Reshaping an antibody Fv against the molybdopterin synthase sulfur carrier subunit

The target is the molybdopterin synthase sulfur carrier subunit: MKILLFGIAKDIAGAPVIQVDAPVAKVAALKEHLYQQYPRLRELKSCMIAVNKVYATDDAALQPDDEIAVIPPVSGG

The starting Fv, with VH and VL each numbered sequentially, is: VH: QVQLVQSGAEVKKPGASVKVSCKASGYTFTDYNLHWVRQAPGQGLEWVGWIDPYSDYSFYAQKFRGRVTMTRDTSISTAYMELSRLRSDDTAVYYCARVLGDDSMDDLAYWGRGTLVTVSS VL: QAVLTQPPSVSGAPGQRVTISCTGSSSNNIEDYDVHWYQQLPGTAPKLLIYGDDERPSGVPDRFSGSKSGTSASLAITGLQAEDEADYYCQSVDENNFEVVFGGGTQLTVL

This is the structural model for those sequences.
């Protein structure tokens, strides 16, 4: 699945878009996968995961064709 | 120098749509998020949403979701906001604004002069 | 919906110090999220005055300062000048849906 990254998350990953090919069923699993791959994301107080342009909680189910965005809660600096 | 030049004032009837443009210059258009903020006459600022011109990703305030569409044309460094099914309480000045840094989310450092949209029967 | 509460108006004499408060509601904790401040002169677009709670963009005089403590943020203006007469808005993000929220605005009058 394609993951769009904004703000500081973009800098942490080194790209504005990444691919996650691992089978992740829920937002929580996606977050843990991203934290393992990009440890600095874990240091943020929180990041919003938007699924199809709506904020999704950790329990939200993911489909393979969902549009996923990582939106950090803090402004740049 | 960063500039955001907005389209001219519009007068619309209830039920119509309006499309406001925001032409950017003086920076790399695709590097920075753009926000849309409106201000009804004599009122405060109200956030509408933002767009990333690189990805064409947009995120809207829930109040406007279903009525607003934010787009851009990177070949002319221009962002657009379209608001449909207009009603009288949509009468406002509509601003485009650019974030301060390329890693910024909501510190709106550069503003257009605004576009007055008047909705009246 | 998150609410940022500002006094509707404040006033001061030239040369004096004024402060403008911005308080988050019980459901909107600004302690953990940046507060930005904007100045809007009559008939003009807003101008970013303070970002990241206390940072000044280039070109903003150091007589403007921001601070944050707990659920309240403050904009201070020292050496008040006639051209400071404007509306002032704070801004933060709603922690539950990450939407941008503006305060109701404060009209500053220089007497």

All structures and binding effects described here are computed predictions, not measurements.

What happens to the starting design, the first baseline, with VH D52M + VH D107S + VL Y33W? VH Asp52 lies against target Phe6, VH Asp107 grazes target Ser75, and VL Tyr33 rests on target Pro73. The variant is expected to be a much weaker binder. It yields no reliable pose, so contacts cannot say which replacement is responsible.

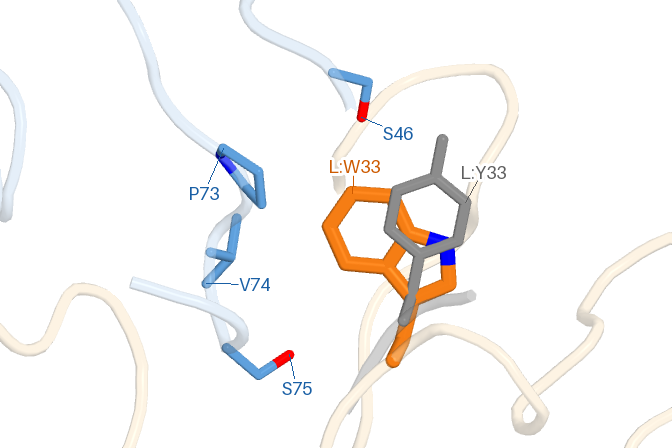
VL Y33W beside target Ser46, Pro73, Val74 and Ser75, with the old side chain gray, the new one orange and the target residues blue. In every panel, a dashed line is a polar contact in that particular model; the discussion ignores those that don't recur across predictions.

Does VH D31Q matter, given that this CDR-H1 aspartate only brushes target Lys10? Predicted binding is about the same, and the baseline stays. Glutamine is equally peripheral, which suggests that the negative charge here contributes little.

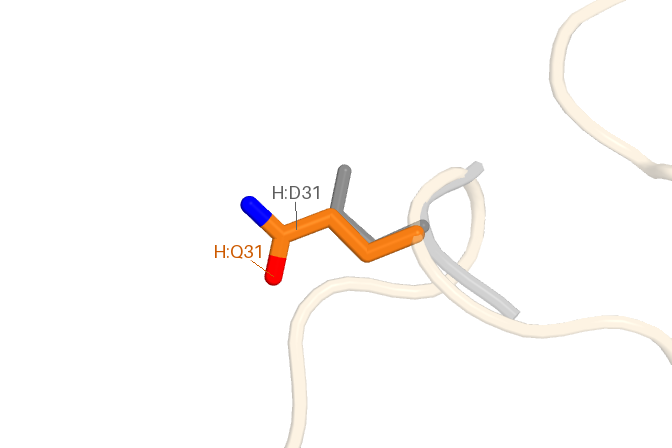
VH D31Q, with no target residue close enough to be drawn.

How does VH D52L + VH F59L + VH D106N fare? VH Asp52 contacts target Phe6, VH Phe59 covers target Met48 and Lys53, and VH Asp106 hydrogen-bonds to target Ser75. A weaker binder is expected. VH Leu52 still meets target Phe6, but VH Leu59 sits on target Ala50, Tyr55 and Ile71, and VH Asn106 trades the hydrogen bond for packing on target Val74. The Fv shifts, separating VH Trp50 from target Phe6 and VH Tyr54 from target Pro16. These losses may outweigh a new backbone hydrogen bond between VH Tyr60 and target Lys53.

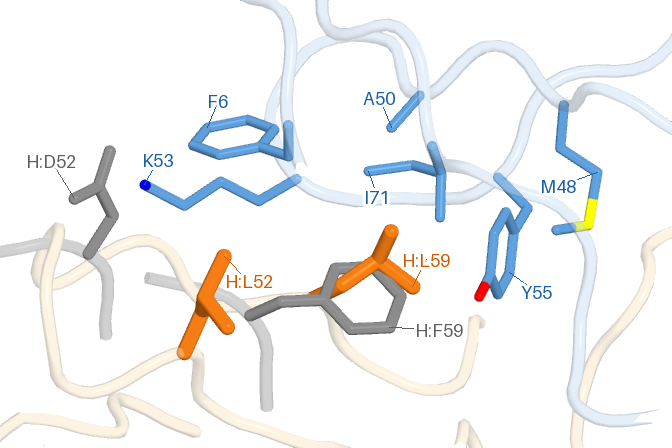
VH F59L and VH D52L with target Phe6, Met48, Ala50, Lys53, Tyr55 and Ile71.

What does VH D52T do alone, at the CDR-H2 position touching target Phe6? Modelled binding is far weaker, and no dependable pose emerges. The old contact hardly explains so large an effect; the aspartate may help hold its loop in shape.

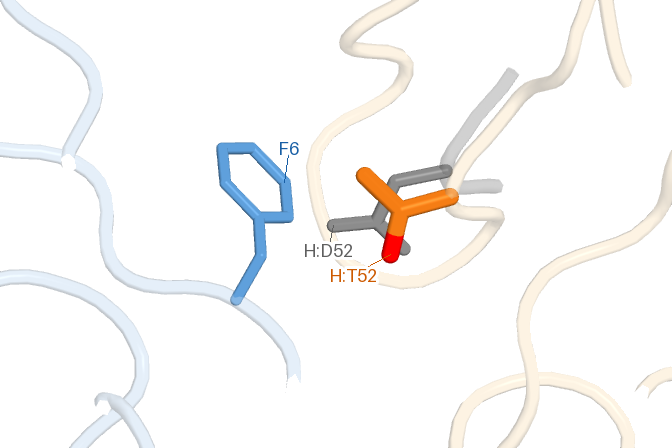
VH D52T next to target Phe6.

What follows from VH W50Y + VH S104L + VL F98V? VH Trp50 packs against target Phe6 and Ile71, VH Ser104 skims target Gly76, and VL Phe98 leans on target Met48 and Pro73. This is expected to be a much weaker binder, and its placement is uncertain. Losing the broad tryptophan ring could matter, though the replacements cannot be separated.

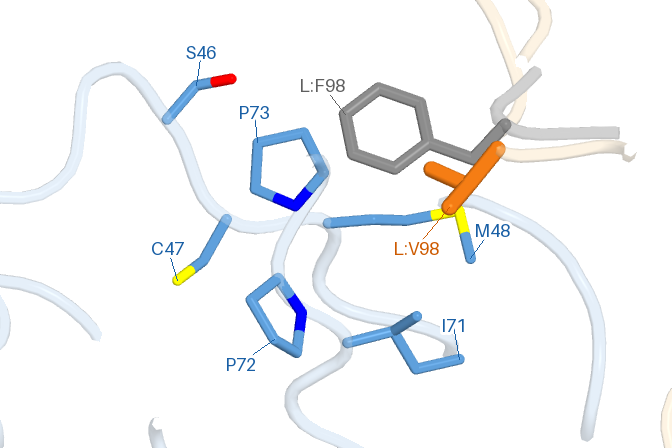
VL F98V, laid onto the baseline pose, near target Met48, Ile71 and Pro73.

How does VH D52I + VH D103F + VL D34H compare? VH Asp52 meets target Phe6, VH Asp103 sits near the like-charged target Asp11, and VL Asp34 just reaches target Ser75. The prediction is for far weaker binding, without a trustworthy pose. Since replacing VH Asp52 alone can be so damaging, little can be inferred about the other positions.

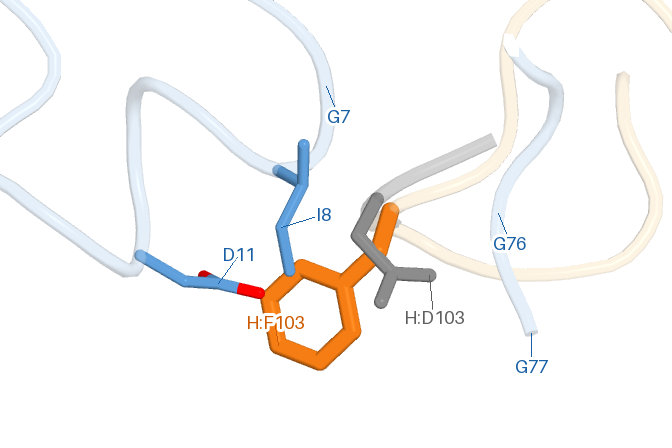
VH D103F, overlaid on the baseline pose, with target Gly7, Ile8, Asp11, Gly76 and Gly77.

What if VH D103S alone removes the negative charge near target Asp11? Expected binding is essentially unchanged, so the serine is not kept. It does hydrogen-bond to target Asp11, but relieving the repulsion with a small polar group is apparently not enough.

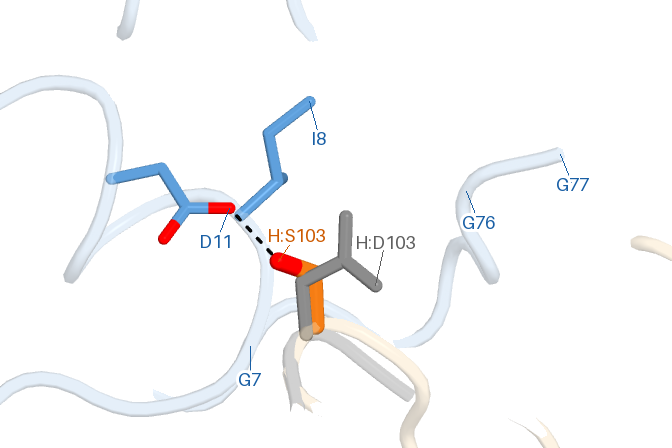
VH D103S among target Gly7, Ile8, Asp11, Gly76 and Gly77.

Where does VH W50S + VH D103L + VL N96Y lead? VH Trp50 covers target Phe6 and Ile71, VH Asp103 neighbours target Asp11, and VL Asn96 lightly contacts target Tyr55. A much weaker binder is expected, with no settled pose. Serine cannot supply tryptophan's nonpolar surface, a plausible but unisolated cause.

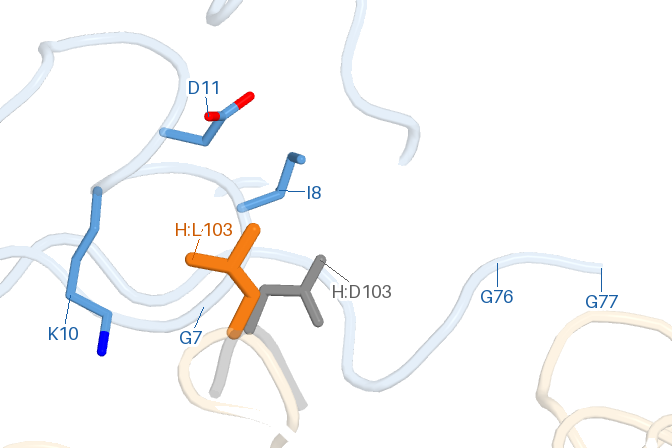
VH D103L near target Gly7, Ile8, Lys10 and Asp11.

What is the effect of VH M105T + VL D34M + VL H36N + VL N97G? VH Met105 nestles against target Phe6, Gly7 and Pro72. VL His36 hydrogen-bonds to target Ser75, which VL Asp34 grazes, and VL Asn97 brushes target Met48. Computed binding is far weaker. There is no reliable structure to inspect, but short, branched threonine may fail to fill the space that flexible methionine reaches.

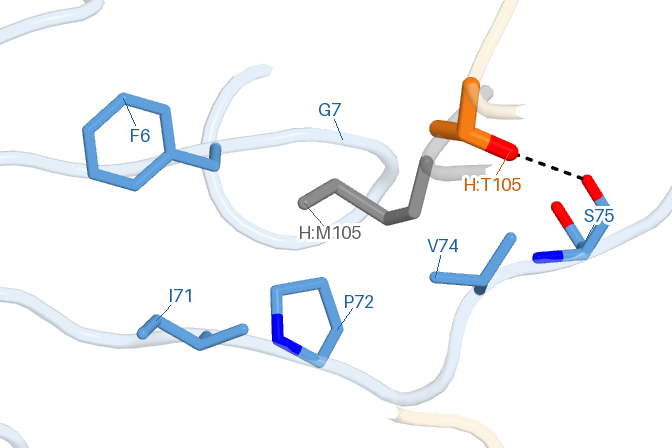
VH M105T with target Phe6, Gly7, Ile71 and Pro72.

Which way does VH D103T + VH S104Y + VL F98L go? VH Asp103 lies near target Asp11, VH Ser104 scarcely meets target Gly76, and VL Phe98 contacts target Met48 and Pro73. The variant is expected to be a weaker binder. VH Thr103 makes a backbone hydrogen bond with target Ile8, VH Tyr104 rests on target Gly76, and VL Leu98 touches target Met48, Tyr55 and Ile71. However, VH Asp102 loses its backbone hydrogen bond to target Lys10, VH Met105 leaves target Pro72, and VH Phe59 exchanges target Met48 for Ile71. The new contacts seem not to repay those displaced.

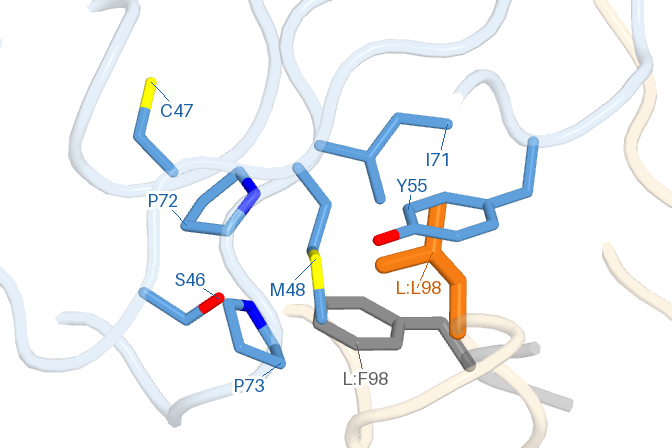
VL F98L beside target Met48, Tyr55, Ile71 and Pro73.

What about VH Y57R + VH M105S + VH D107S + VL V93Y? VH Tyr57 spreads across target Leu4, Phe6, Lys53, Glu67, Ala69 and Ile71, and VH Met105 meets target Phe6, Gly7 and Pro72. VH Asp107 and VL Val93 graze target Ser75 and Pro73, respectively. Binding is predicted to be much weaker, and the pose is unresolved. Putting polar groups in place of the tyrosine and methionine probably suits this largely nonpolar surface poorly.

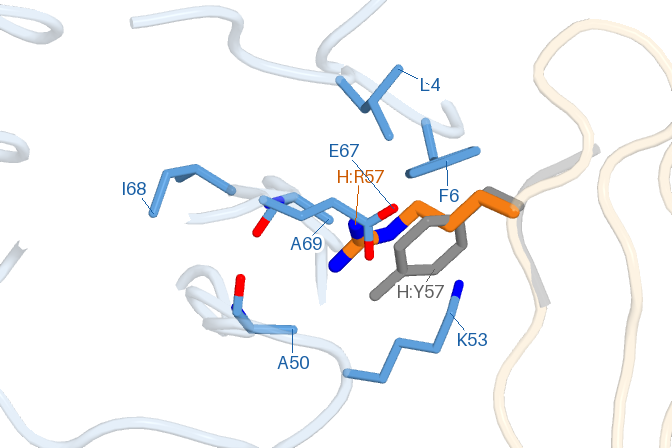
VH Y57R, laid onto the baseline pose, with target Leu4, Phe6, Lys53, Glu67 and Ala69.

How does the Fv respond to VH W50I + VH F59I + VH M105H + VH D106T? In that order, the old residues contact target Phe6 and Ile71; target Met48 and Lys53; target Phe6, Gly7 and Pro72; and, by a hydrogen bond, target Ser75. It is expected to be a far weaker binder. The pose shifts, and of the new residues only VH Ile59 holds steady contact, on target Ala50, Lys53, Val54 and Tyr55. VH Asp52 also leaves target Phe6, suggesting that the grip around that ring has come apart.

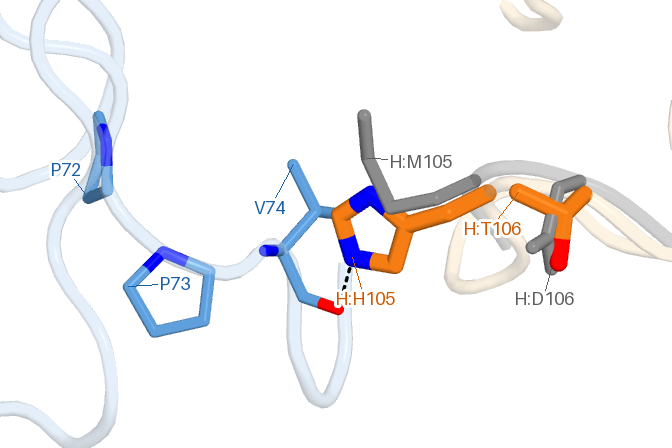
VH M105H and VH D106T near target Pro72, Pro73 and Val74, with the baseline binder laid onto the new pose.

What does VL F98A do, removing the CDR-L3 ring that rests on target Met48 and Pro73? This variant is expected to be a much stronger binder and becomes the baseline. VL Ala98 packs against target Met48 and Tyr55. VH Phe59 gives up target Met48 and gains target Ala50 and Val54, while VH Leu100 reaches target Gly77. The ring probably crowded the interface, and a methyl group lets the Fv seat better. The earlier valine and leucine are bulkier than alanine, though their effects were mixed with other replacements.

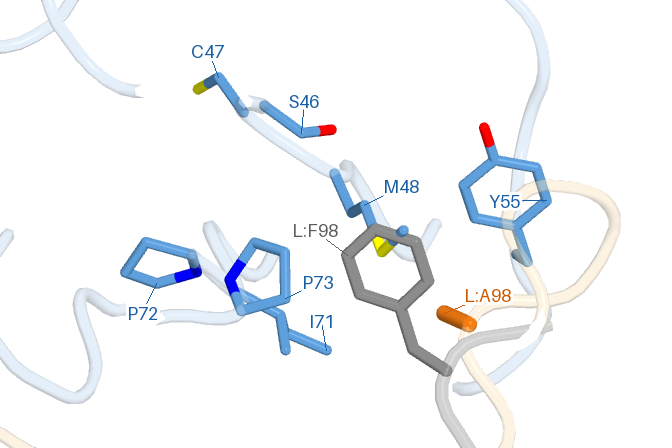
VL F98A with target Met48, Tyr55, Ile71 and Pro73.

On this baseline, what comes of VH S55L + VH D103Y + VL H36Q + VL N97S? VH Ser55 skims target Leu4 and Phe6. VH Asp103 now packs and pairs backbones with target Ile8, still near target Asp11. VL His36 and VL Asn97 brush target Ser75 and Tyr55, respectively. A stronger binder is expected, and all four replacements carry forward. VH Tyr103 keeps the backbone bond and spans target Gly7, Ile8, Lys10, Asp11 and Gly77. VH Leu55 rests on target Phe6, VL Gln36 hydrogen-bonds to target Ser75, and VL Ser97 stays marginal. VH Ser104, VL Asp34 and VL Tyr51 also gain contacts along the target's C-terminal tail. Broader packing and a better-held tail may explain the gain, which belongs to the set as a whole.

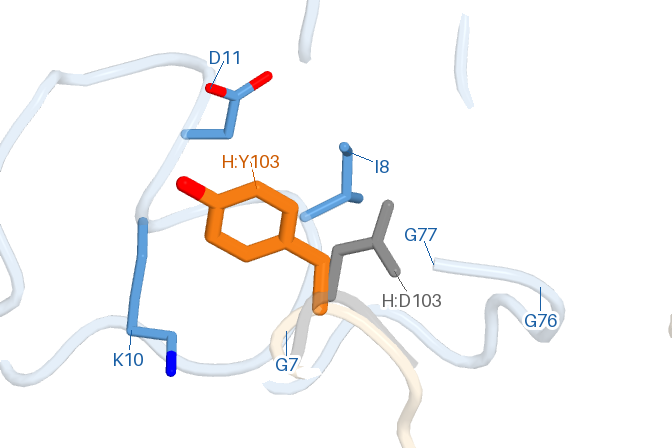
VH D103Y among target Gly7, Ile8, Lys10, Asp11, Gly76 and Gly77.

How does VH D52P + VH Y57R + VH D102E + VL D34G perform? VH Asp52 touches target Phe6, and VH Tyr57 covers target Leu4, Phe6, Lys53, Glu67 and Ala69. VH Asp102 has a backbone hydrogen bond to target Lys10, while VL Asp34 bonds to both the side chain and backbone of target Ser75. Predicted binding is far weaker, and no credible pose is found. Proline may distort CDR-H2, arginine lacks the aromatic ring, and glycine has no side chain to bond with, so several causes are possible.

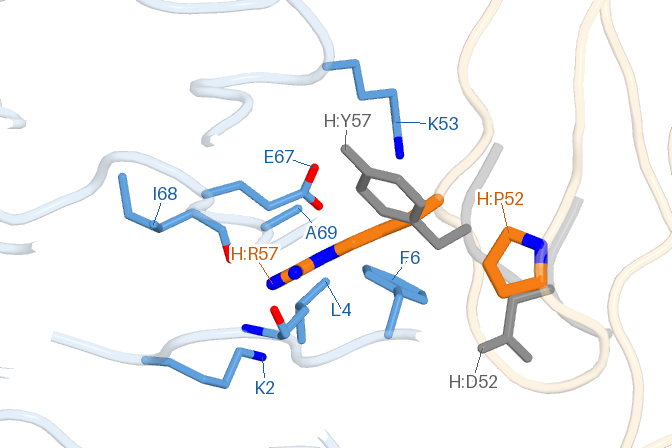
VH Y57R and VH D52P, overlaid on the baseline pose, with target Leu4, Phe6, Lys53, Glu67 and Ala69.

What results from VH N33I + VH D106T + VL V93I? VH Asn33 has no lasting target contact, VH Asp106 now only grazes target Val74 and Ser75, and VL Val93 lies on target Met48 and Pro73. The variant is expected to be a stronger binder and takes over as the baseline. VH Ile33 just reaches target Phe6, VH Thr106 packs against target Pro73, and VL Ile93 keeps the valine's partners. VH Leu55 adds target Leu4 and Pro16, and VH Tyr103 gains a hydrogen bond to target Asp11. Together, the less polar side chains plausibly fit this hydrophobic region more snugly.

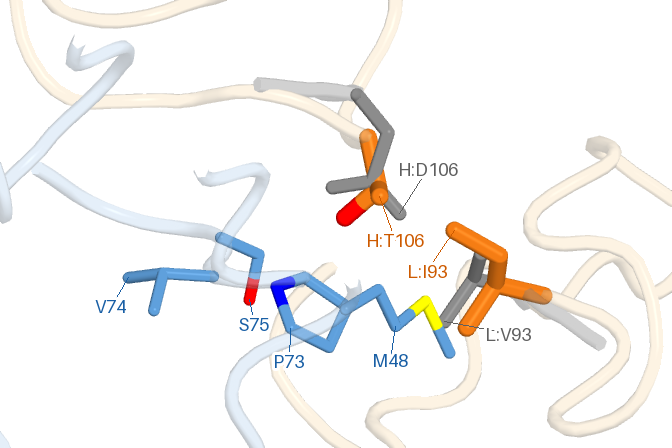
VL V93I and VH D106T beside target Met48, Pro73, Val74 and Ser75.

What changes with VH G101L + VH D107Y + VL D34Y + VL A98L? VH Gly101 skims target Gly77, and VH Asp107 rests on target Ser75 while bonding to the backbone of target Gly76. VL Asp34 hydrogen-bonds to target Ser75, and VL Ala98 meets target Met48 and Tyr55. A much weaker binder is expected, so the baseline stands. VH Leu101 has no steady partner, VH Tyr107 only brushes target Val74, and VL Tyr34 lies along target Val74 to Gly76 without the hydrogen bonds. VL Leu98 adds target Ile71, but VH Tyr103 loses target Gly7 and Lys10. Added bulk and lost bonds to the tail are likely contributors.

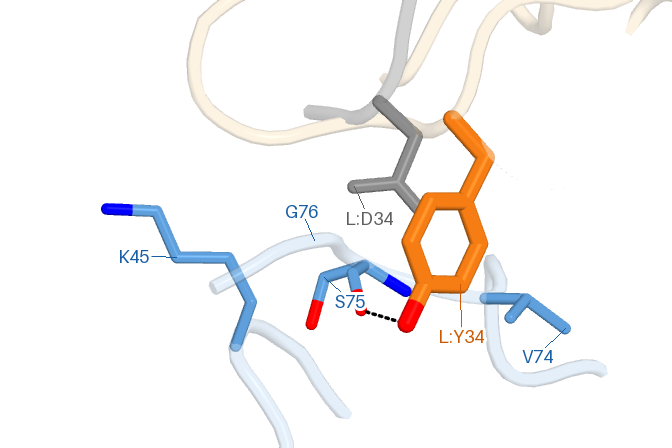
VL D34Y with target Lys45, Val74, Ser75 and Gly76.

The best design carries VH N33I + S55L + D103Y + D106T and VL H36Q + V93I + N97S + F98A. Its interface is confidently modelled, and it is expected to be a much stronger binder than the starting Fv. Its sequence is: VH: QVQLVQSGAEVKKPGASVKVSCKASGYTFTDYILHWVRQAPGQGLEWVGWIDPYLDYSFYAQKFRGRVTMTRDTSISTAYMELSRLRSDDTAVYYCARVLGDYSMTDLAYWGRGTLVTVSS VL: QAVLTQPPSVSGAPGQRVTISCTGSSSNNIEDYDVQWYQQLPGTAPKLLIYGDDERPSGVPDRFSGSKSGTSASLAITGLQAEDEADYYCQSIDENSAEVVFGGGTQLTVL

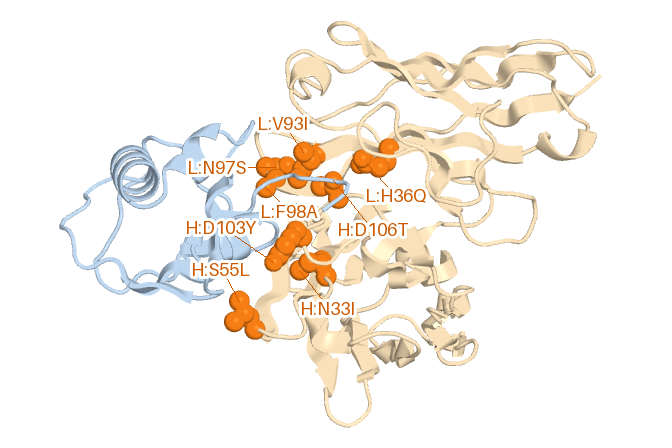
The whole final complex, with the target pale blue, the binder pale orange and side chains that differ from the start as orange spheres.

The predictions favor aromatic and nonpolar cover for the target strands around Leu4, Phe6, Ala69 and Ile71, supplied by VH Trp50, Leu55, Tyr57 and Met105, with VH Phe59 alongside. They also favor keeping VH Asp52, since every variant replacing it fares worse. Near target Met48, Tyr55 and Pro73, fit appears to count for more than size: a small residue at VL 98 is the only gain traced to a single replacement, and VL Ile93 and VH Thr106 provide moderate packing nearby.

At target Gly7 to Asp11, the favored design has a broad, uncharged tyrosine at VH 103, whereas removing the charge with serine changes little. The target's tail, Ser75 to Gly77, suits hydrogen-bonding partners such as VH Ser104, VH Asp107, VL Asp34 and VL Gln36. Although most of the evidence comes from combined replacements, the predictions argue against bulk at VL 98, smaller or more polar residues at VH 50, 57 and 105, and exchanging the tail's aspartate partners for large rings.